The target is the regulatory chain of bacterial aspartate carbamoyltransferase.

Target sequence: MLEVTSIRKGIVLDHISSGNGLKIFNKLMLDRVDYPVVLLMNVSSKQMGRKDIIKIENNIDIDLDFLGLIDHHITVNVIEDNKIVSKKKVEIPKKVKGIFSCHNPRCITNFDDYVKPTFHLVSEKTLEYKCSYCEEITKYKL

Starting nanobody, numbered sequentially along the chain: EVQLVESGGGLVQAGGSLRLSCVASGITLSIYNMAWYRQPPGNERDWVATIGRVAINYADSVKGRFTVSRDNAKNTLYLQMNSLEPEDTATYYCWDYNSRIWGQGTLVTVSS

Folding the sequences together gives this model.
Amino acid sequence: MLEVTSIRKGIVLDHISSGNGLKIFNKLMLDRVDYPVVLLMNVSSKQMGRKDIIKIENNIDIDLDFLGLIDHHITVNVIEDNKIVSKKKVEIPKKVKGIFSCHNPRCITNFDDYVKPTFHLVSEKTLEYKCSYCEEITKYKL
Amino acid sequence: EVQLVESGGGLVQAGGSLRLSCVASGITLSIYNMAWYRQPPGNERDWVATIGRVAINYADSVKGRFTVSRDNAKNTLYLQMNSLEPEDTATYYCWDYNSRIWGQGTLVTVSS
Repeated sequence: MLEVTSIRKGIVLDHISSGNGLKIFNKLMLDRVDYPVVLLMNVSSKQMGRKDIIKIENNIDIDLDFLGLIDHHITVNVIEDNKIVSKKKVEIPKKVKGIFSCHNPRCITNFDDYVKPTFHLVSEKTLEYKCSYCEEITKYKL
Repeated sequence: EVQLVESGGGLVQAGGSLRLSCVASGITLSIYNMAWYRQPPGNERDWVATIGRVAINYADSVKGRFTVSRDNAKNTLYLQMNSLEPEDTATYYCWDYNSRIWGQGTLVTVSS
């Protein structure tokens, strides 16, 4: 097993489905910060078989709807004084605004930048969303 | 071509506040993947904050005191600086990671 030093203060994103960790790391722009960040990929998990983990030695503000949209298994652990002080499992967001573009090229949200693309969840089983403007149904993919 | 123009710097007493602006041209519509840096007199340029689509990251030295925001309609990135300390004295620059362009900078001086 790989050993990684525990963090004194910050955030641990745990239970990331294997393969999503690098995508999340890049979307959060963690390669551009001046504090330590650790990405563990494809490590053993009793719950999931394999997982990715991100450890961030700073408290950053992360859009939880983004995390839930990508991978609703993720657990967000807040660390203070070497202790977990908050633990949250992200949820599949019911409504998503501004995170991704509508795939319908005729949708008004692709022509008017003040109109943010908005989607409502129509199926948790298939992770399908309906655009509030053009009513097209789609799945979000990274 | 991308141009970045910072403004809002000046002289302020310790404990005071300033808001810096960075107006971008040549970038249509969205201010993402941008950062604030600062260069104290006689020192190297230090990272202050980065704004992305789904996260805003702050250097530990400014967290809780500085806030990055944006106004996409004006193509403007802001840095609200509160509880200023003499150590915050520097020329402040905005940076665009995509075009790799710096602004000209705006000087902030925090007096004791």

Every structure and effect described here comes from a computer prediction, not a measurement.

The first round combined p.Ile51Asn, p.Val54Ile and p.Tyr97Trp in the nanobody, and ranked far worse than the starting design, which remained the reference. In CDR2, Val54 had rested against target Lys27 and Phe66 and shared a backbone hydrogen bond with Asp63. In CDR3, Tyr97 had lain against target Met29 and Arg32. Larger side chains may have crowded these sites, but the variant had no reliable pose to inspect.

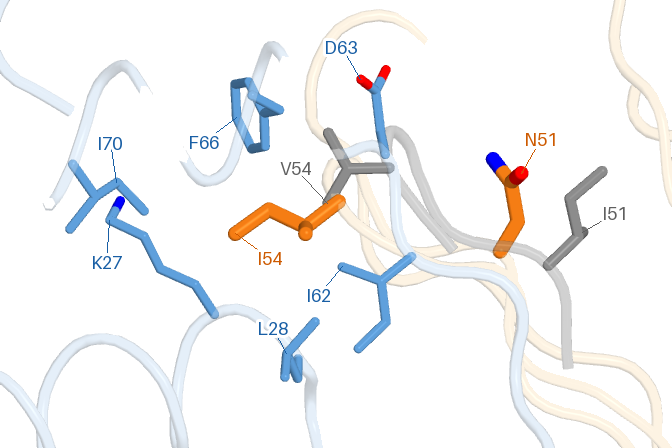
The p.Val54Ile and p.Ile51Asn edits near target Lys27, Asp63 and Phe66, with old side chains gray, new ones orange and target residues blue. Dashes in these pictures mark polar contacts in a single prediction; the text counts only contacts that most of the models share.

Round two tried p.Gly52Tyr, p.Ile56Arg and p.Asn57Met in CDR2. It ranked far worse, and its placement was uncertain. Methionine could not replace Asn57's side-chain hydrogen bond to the backbone of target Leu28, and tyrosine added considerable bulk where Gly52 had grazed target Met29. Either could have contributed.

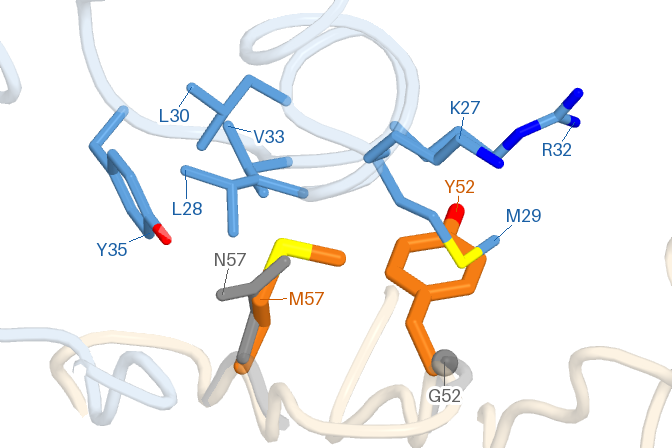
The p.Asn57Met and p.Gly52Tyr edits, laid onto the reference pose near target Leu28, Met29 and Val33.

With p.Asn33Tyr, p.Ile56His and p.Tyr97Thr, the design ranked worse. Asn33, in CDR1, and Tyr97 had both touched target Met29, so growing one and shrinking the other may have spoiled the fit around it. The model was too uncertain to show new contacts.

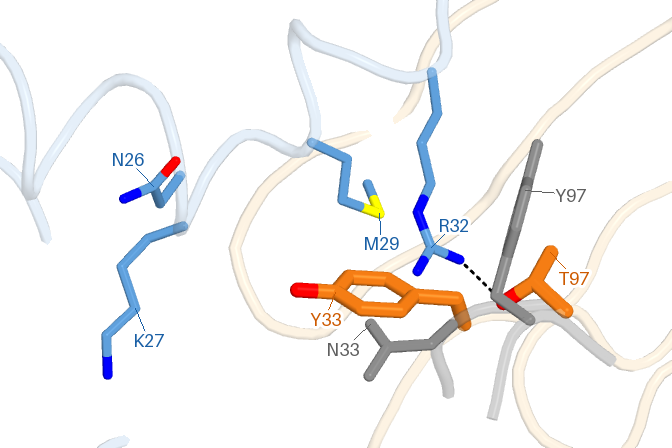
The p.Asn33Tyr and p.Tyr97Thr edits near target Met29 and Arg32.

Next came p.Ile31Asp and p.Ala55Phe, which ranked far better and became the reference. Ala55 had reached only target Leu28, whereas the phenylalanine ring spanned Lys27, Leu28 and Met29. Covering more nonpolar surface probably outweighed the lost contacts of Thr50 with target Met29 and Val54 with target Lys27. Nanobody position 31 had no steady contact before or after, although a contribution from it could not be excluded.

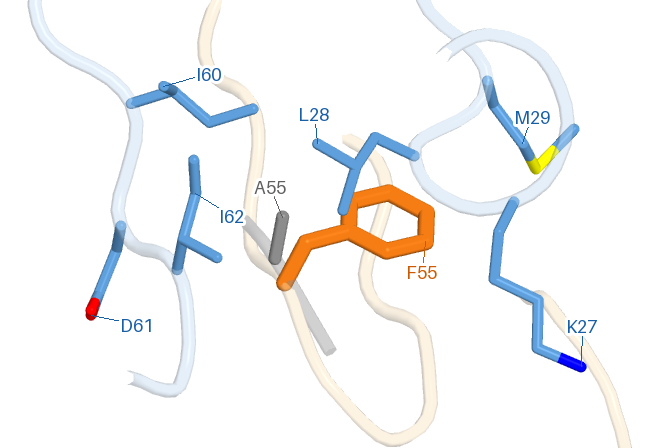
The p.Ala55Phe edit beside target Lys27, Leu28 and Met29.

The fifth round, p.Thr28Asn with p.Arg53Phe and p.Phe55Trp, ranked far worse and gave no dependable pose. Arg53 had leaned on target Phe100 and hydrogen-bonded to Ser101, a bond a phenylalanine side chain cannot make. Tryptophan may also have been too large for the site Phe55 occupied.

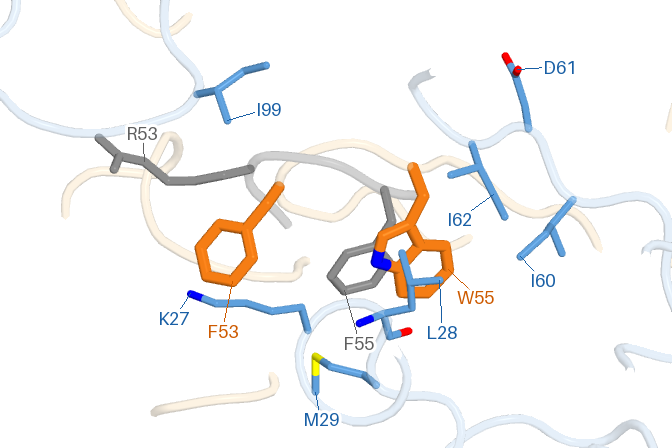
The p.Phe55Trp and p.Arg53Phe edits near target Lys27, Leu28, Met29 and Ile99.

Pairing p.Thr50Glu with p.Ile56Thr also ranked far worse, leaving the complex ill-defined. Thr50 had only brushed target Met29, and a charged glutamate may have been unwelcome beside that nonpolar side chain. Ile56 had bonded to target Asp61 backbone to backbone, which threonine could in principle still do.

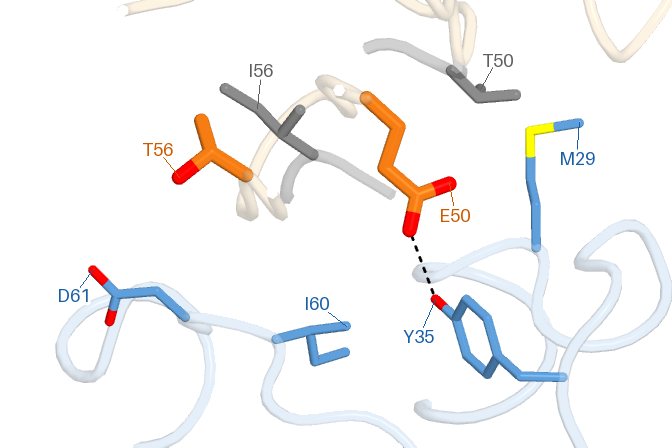
The p.Ile56Thr and p.Thr50Glu edits near target Met29 and Asp61.

Round seven brought p.Thr50Ala, p.Phe55Trp and p.Tyr97Leu, and ranked far worse. All three positions had bordered target Met29, and the model could no longer settle on a pose. Both designs carrying Trp55 had now fared badly, though each had other edits too.

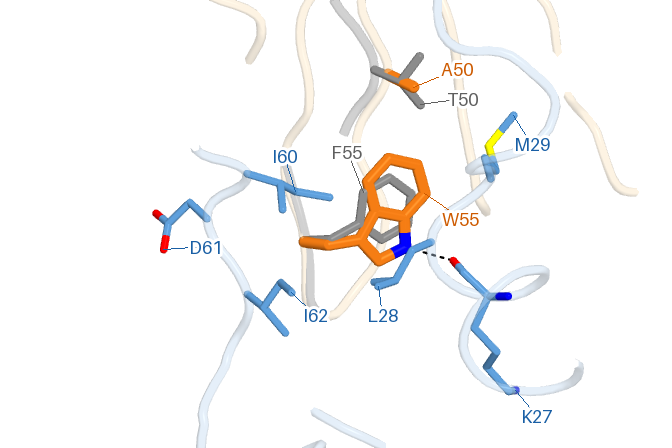
The p.Phe55Trp and p.Thr50Ala edits near target Lys27, Leu28 and Met29.

The CDR2 edits p.Thr50Ser, p.Arg53Pro and p.Val54Gly ranked better and were carried forward. Ser50 made fuller contact with target Met29. Pro53 sat against target Ile99, giving up arginine's contacts with Phe100 and Ser101. Gly54 shed valine's packing on target Phe66 and Ile99 but kept the backbone bond to Asp63.

The pose shifted as well. Nanobody Asp31 gained hydrogen bonds to the side chain and backbone of target Ser101, and Asn33 gained one to the backbone of target Lys27. A trimmer CDR2 may have let CDR1 settle into place.

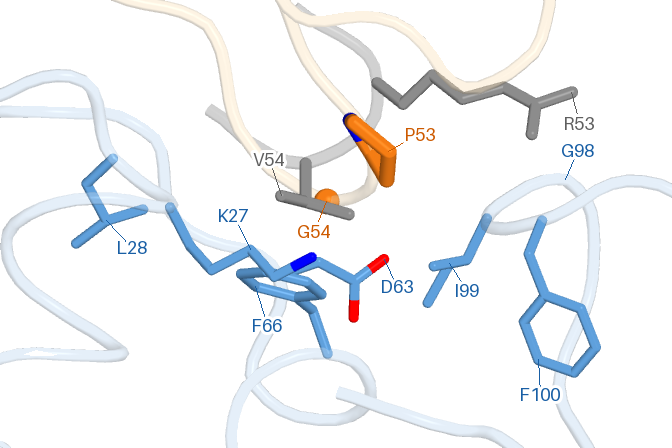
The p.Val54Gly and p.Arg53Pro edits near target Asp63, Phe66, Ile99 and Phe100.

In round nine, p.Asn33Arg and p.Asn57Asp ranked far worse, with no trustworthy pose. Besides replacing Asn33 and its new bond, the edits put a charge at position 57, where asparagine had by then been bonding to target Tyr35 and touching Ile60. Aspartate lacks the amide's hydrogen-bond donor and is costlier to bury, which may have mattered.

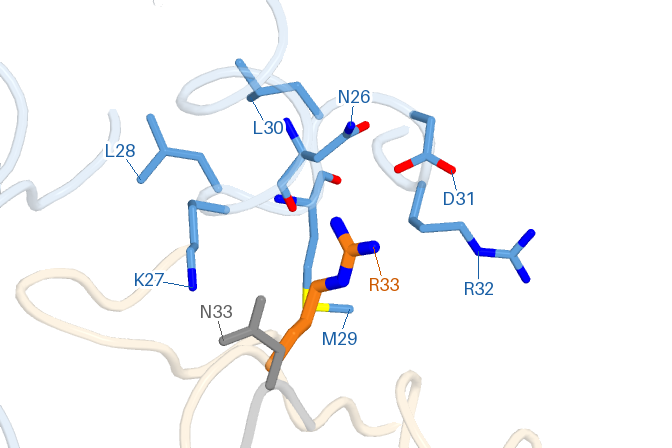
The p.Asn33Arg edit, laid onto the reference pose near target Asn26, Lys27 and Met29.

A design with p.Ser30Arg, p.Asp31Glu and p.Ser50Pro ranked worse. Position 30 went from skimming target Ser101 to touching Pro117, Glu31 kept both bonds to Ser101, and Pro50 still met target Met29. A hydrogen bond from framework Asp60 to target Asn58 disappeared, but otherwise the contacts offered little explanation.

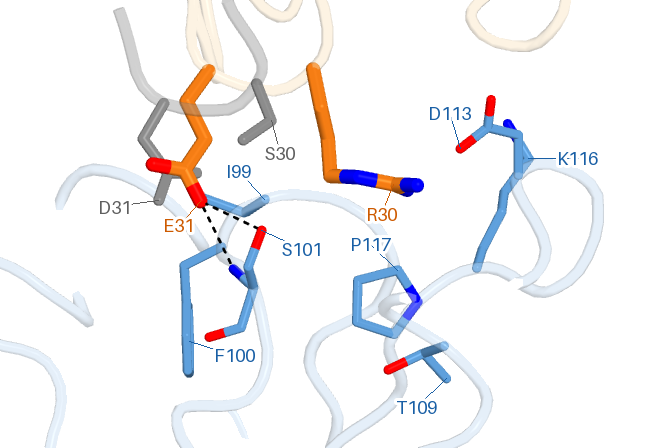
The p.Ser30Arg and p.Asp31Glu edits near target Ser101 and Pro117.

Round eleven introduced p.Phe55Met and p.Asn57Pro. The result ranked far worse and could not be placed with confidence. Flexible methionine may have covered target Lys27, Leu28 and Met29 less well than a flat ring. Proline could not reproduce Asn57's bond to target Tyr35, and may have strained the neighboring backbone.

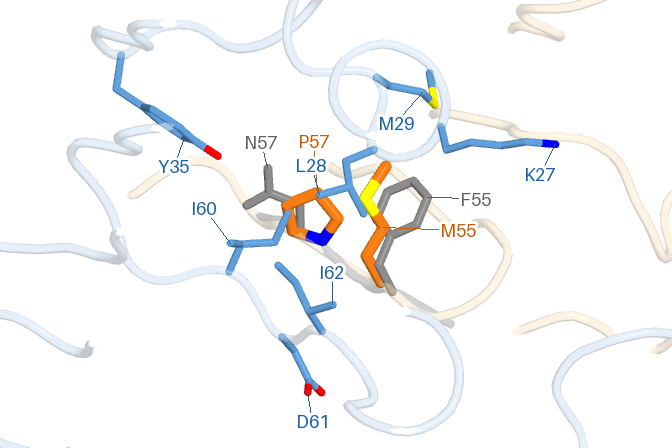
The p.Phe55Met and p.Asn57Pro edits, laid onto the reference pose near target Leu28, Met29, Tyr35 and Ile60.

Together, p.Asn33Arg, p.Ile56Val and p.Asn98Asp ranked better, giving a new reference. The longer Arg33 bonded to the backbone of target Asn26 instead of Lys27, and lay along both Lys27 and Met29. Val56 kept the backbone bond to target Asp61 and added packing against it. Position 98 had no lasting contact either way, and framework Lys63 lost a bond to target Asn59. Since Arg33 was accommodated here, Asp57 became the likelier culprit in round nine.

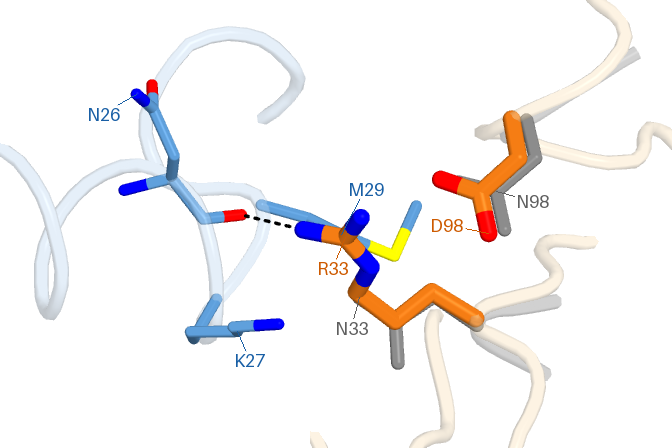
The p.Asn33Arg and p.Asn98Asp edits, with target Asn26, Lys27 and Met29.

The combination of p.Gly54Lys and p.Tyr97Gly ranked far worse. Lys54 kept its backbone bond and added packing on target Asp63, Phe66 and Ile99. However, Tyr97 had covered target Met29, Asp31 and Arg32 and hydrogen-bonded to that aspartate, whereas glycine hardly reached Met29. The nanobody's own Asp31 also lost both bonds to target Ser101, and Ser50 lost touch with Met29. The new packing apparently could not offset these losses.

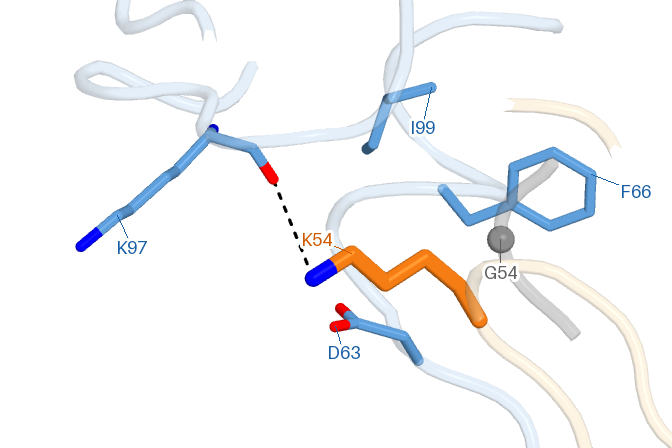
The p.Gly54Lys edit near target Asp63, Phe66 and Ile99.

Round fourteen tested p.Arg33Ala, p.Gly54Lys and p.Tyr97Phe, and ranked far worse without a credible pose. Alanine removed the side chain that had reached target Asn26, while phenylalanine lacked the hydroxyl suited to bonding with target Asp31. Lys54 was shared with the previous round, so it too remained a suspect.

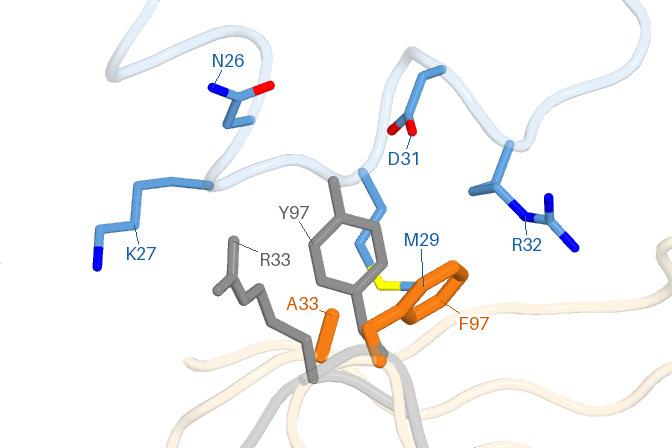
The p.Tyr97Phe and p.Arg33Ala edits, laid onto the reference pose near target Asn26, Met29, Asp31 and Arg32.

With p.Arg33Ala, p.Pro53Ile and p.Val56Thr, the ranking was worse. Ala33 still touched target Met29 but lost Asn26 and Lys27. Ile53 reached target Phe66 as well as Ile99, and Thr56 kept the backbone bond to target Asp61 without valine's packing. Nanobody Asp31 lost its bond to the Ser101 backbone, and Ser50 its contact with Met29. Again, extra packing near Phe66 seemed insufficient compensation.

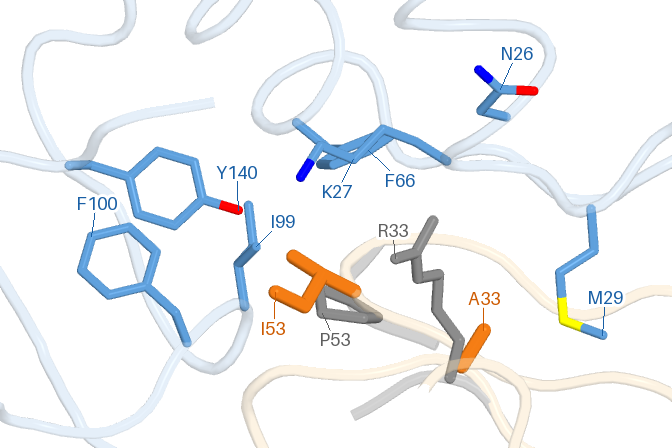
The p.Pro53Ile and p.Arg33Ala edits near target Asn26, Lys27, Phe66 and Ile99.

Round sixteen made p.Asp31Lys, p.Arg33Asn and p.Val56Ile, and ranked far worse. Lys31 only grazed target Ser101, plausibly because its amine cannot accept hydrogen bonds as a carboxylate does. Asn33 retained only target Met29, Ile56 only its backbone bond, and Tyr97 lost its hold on target Asp31. Framework Lys63 regained its bond to target Asn59, and a like-charge pairing of framework Asp71 with target Asp113 vanished, but neither rescued the design.

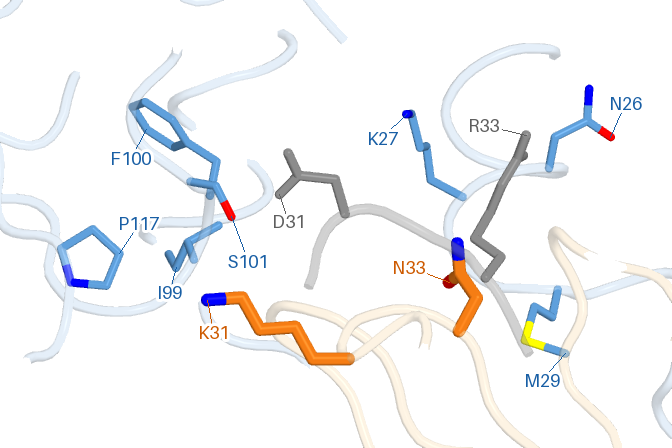
The p.Arg33Asn and p.Asp31Lys edits near target Asn26, Met29 and Ser101.

The best design overall came from round twelve. It ranked far better than the start and had a confidently predicted interface, carrying p.Ile31Asp, p.Asn33Arg, p.Thr50Ser, p.Arg53Pro, p.Val54Gly, p.Ala55Phe, p.Ile56Val and p.Asn98Asp.

Final sequence: EVQLVESGGGLVQAGGSLRLSCVASGITLSDYRMAWYRQPPGNERDWVASIGPGFVNYADSVKGRFTVSRDNAKNTLYLQMNSLEPEDTATYYCWDYDSRIWGQGTLVTVSS

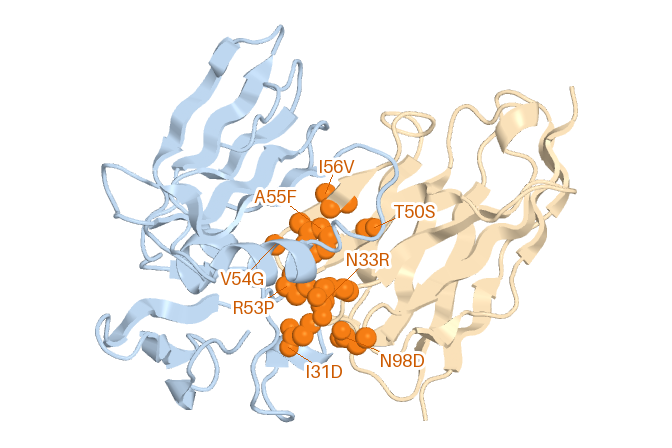
The whole final complex, with the target pale blue, the nanobody pale orange and side chains that differ from the start as orange spheres.

Because the edits came in groups, the preferences at single positions are inferences. The predictions favor a binder that surrounds target Met29 and its neighbors, with Phe55 across Lys27 to Met29, a small Ser50, and a long Arg33 reaching the Asn26 backbone. Nanobody Trp95 and Tyr97 supply aromatic cover for target Met29 and Arg32, with Tyr97 also bonding to target Asp31. Framework Trp47 covers target Val33 to Tyr35.

They also favor a compact CDR2, with Pro53 against target Ile99 and the backbones of Gly54 and Val56 bonded to target Asp63 and Asp61. Position 57 appears to suit a neutral amide facing target Tyr35, and position 31 a short carboxylate facing target Ser101.

The models argue against replacing Phe55, Asn57 or Tyr97, placing lysine at 31 or 54 or glutamate at 50, and adding packing near target Phe66 at the expense of the bonds to Ser101.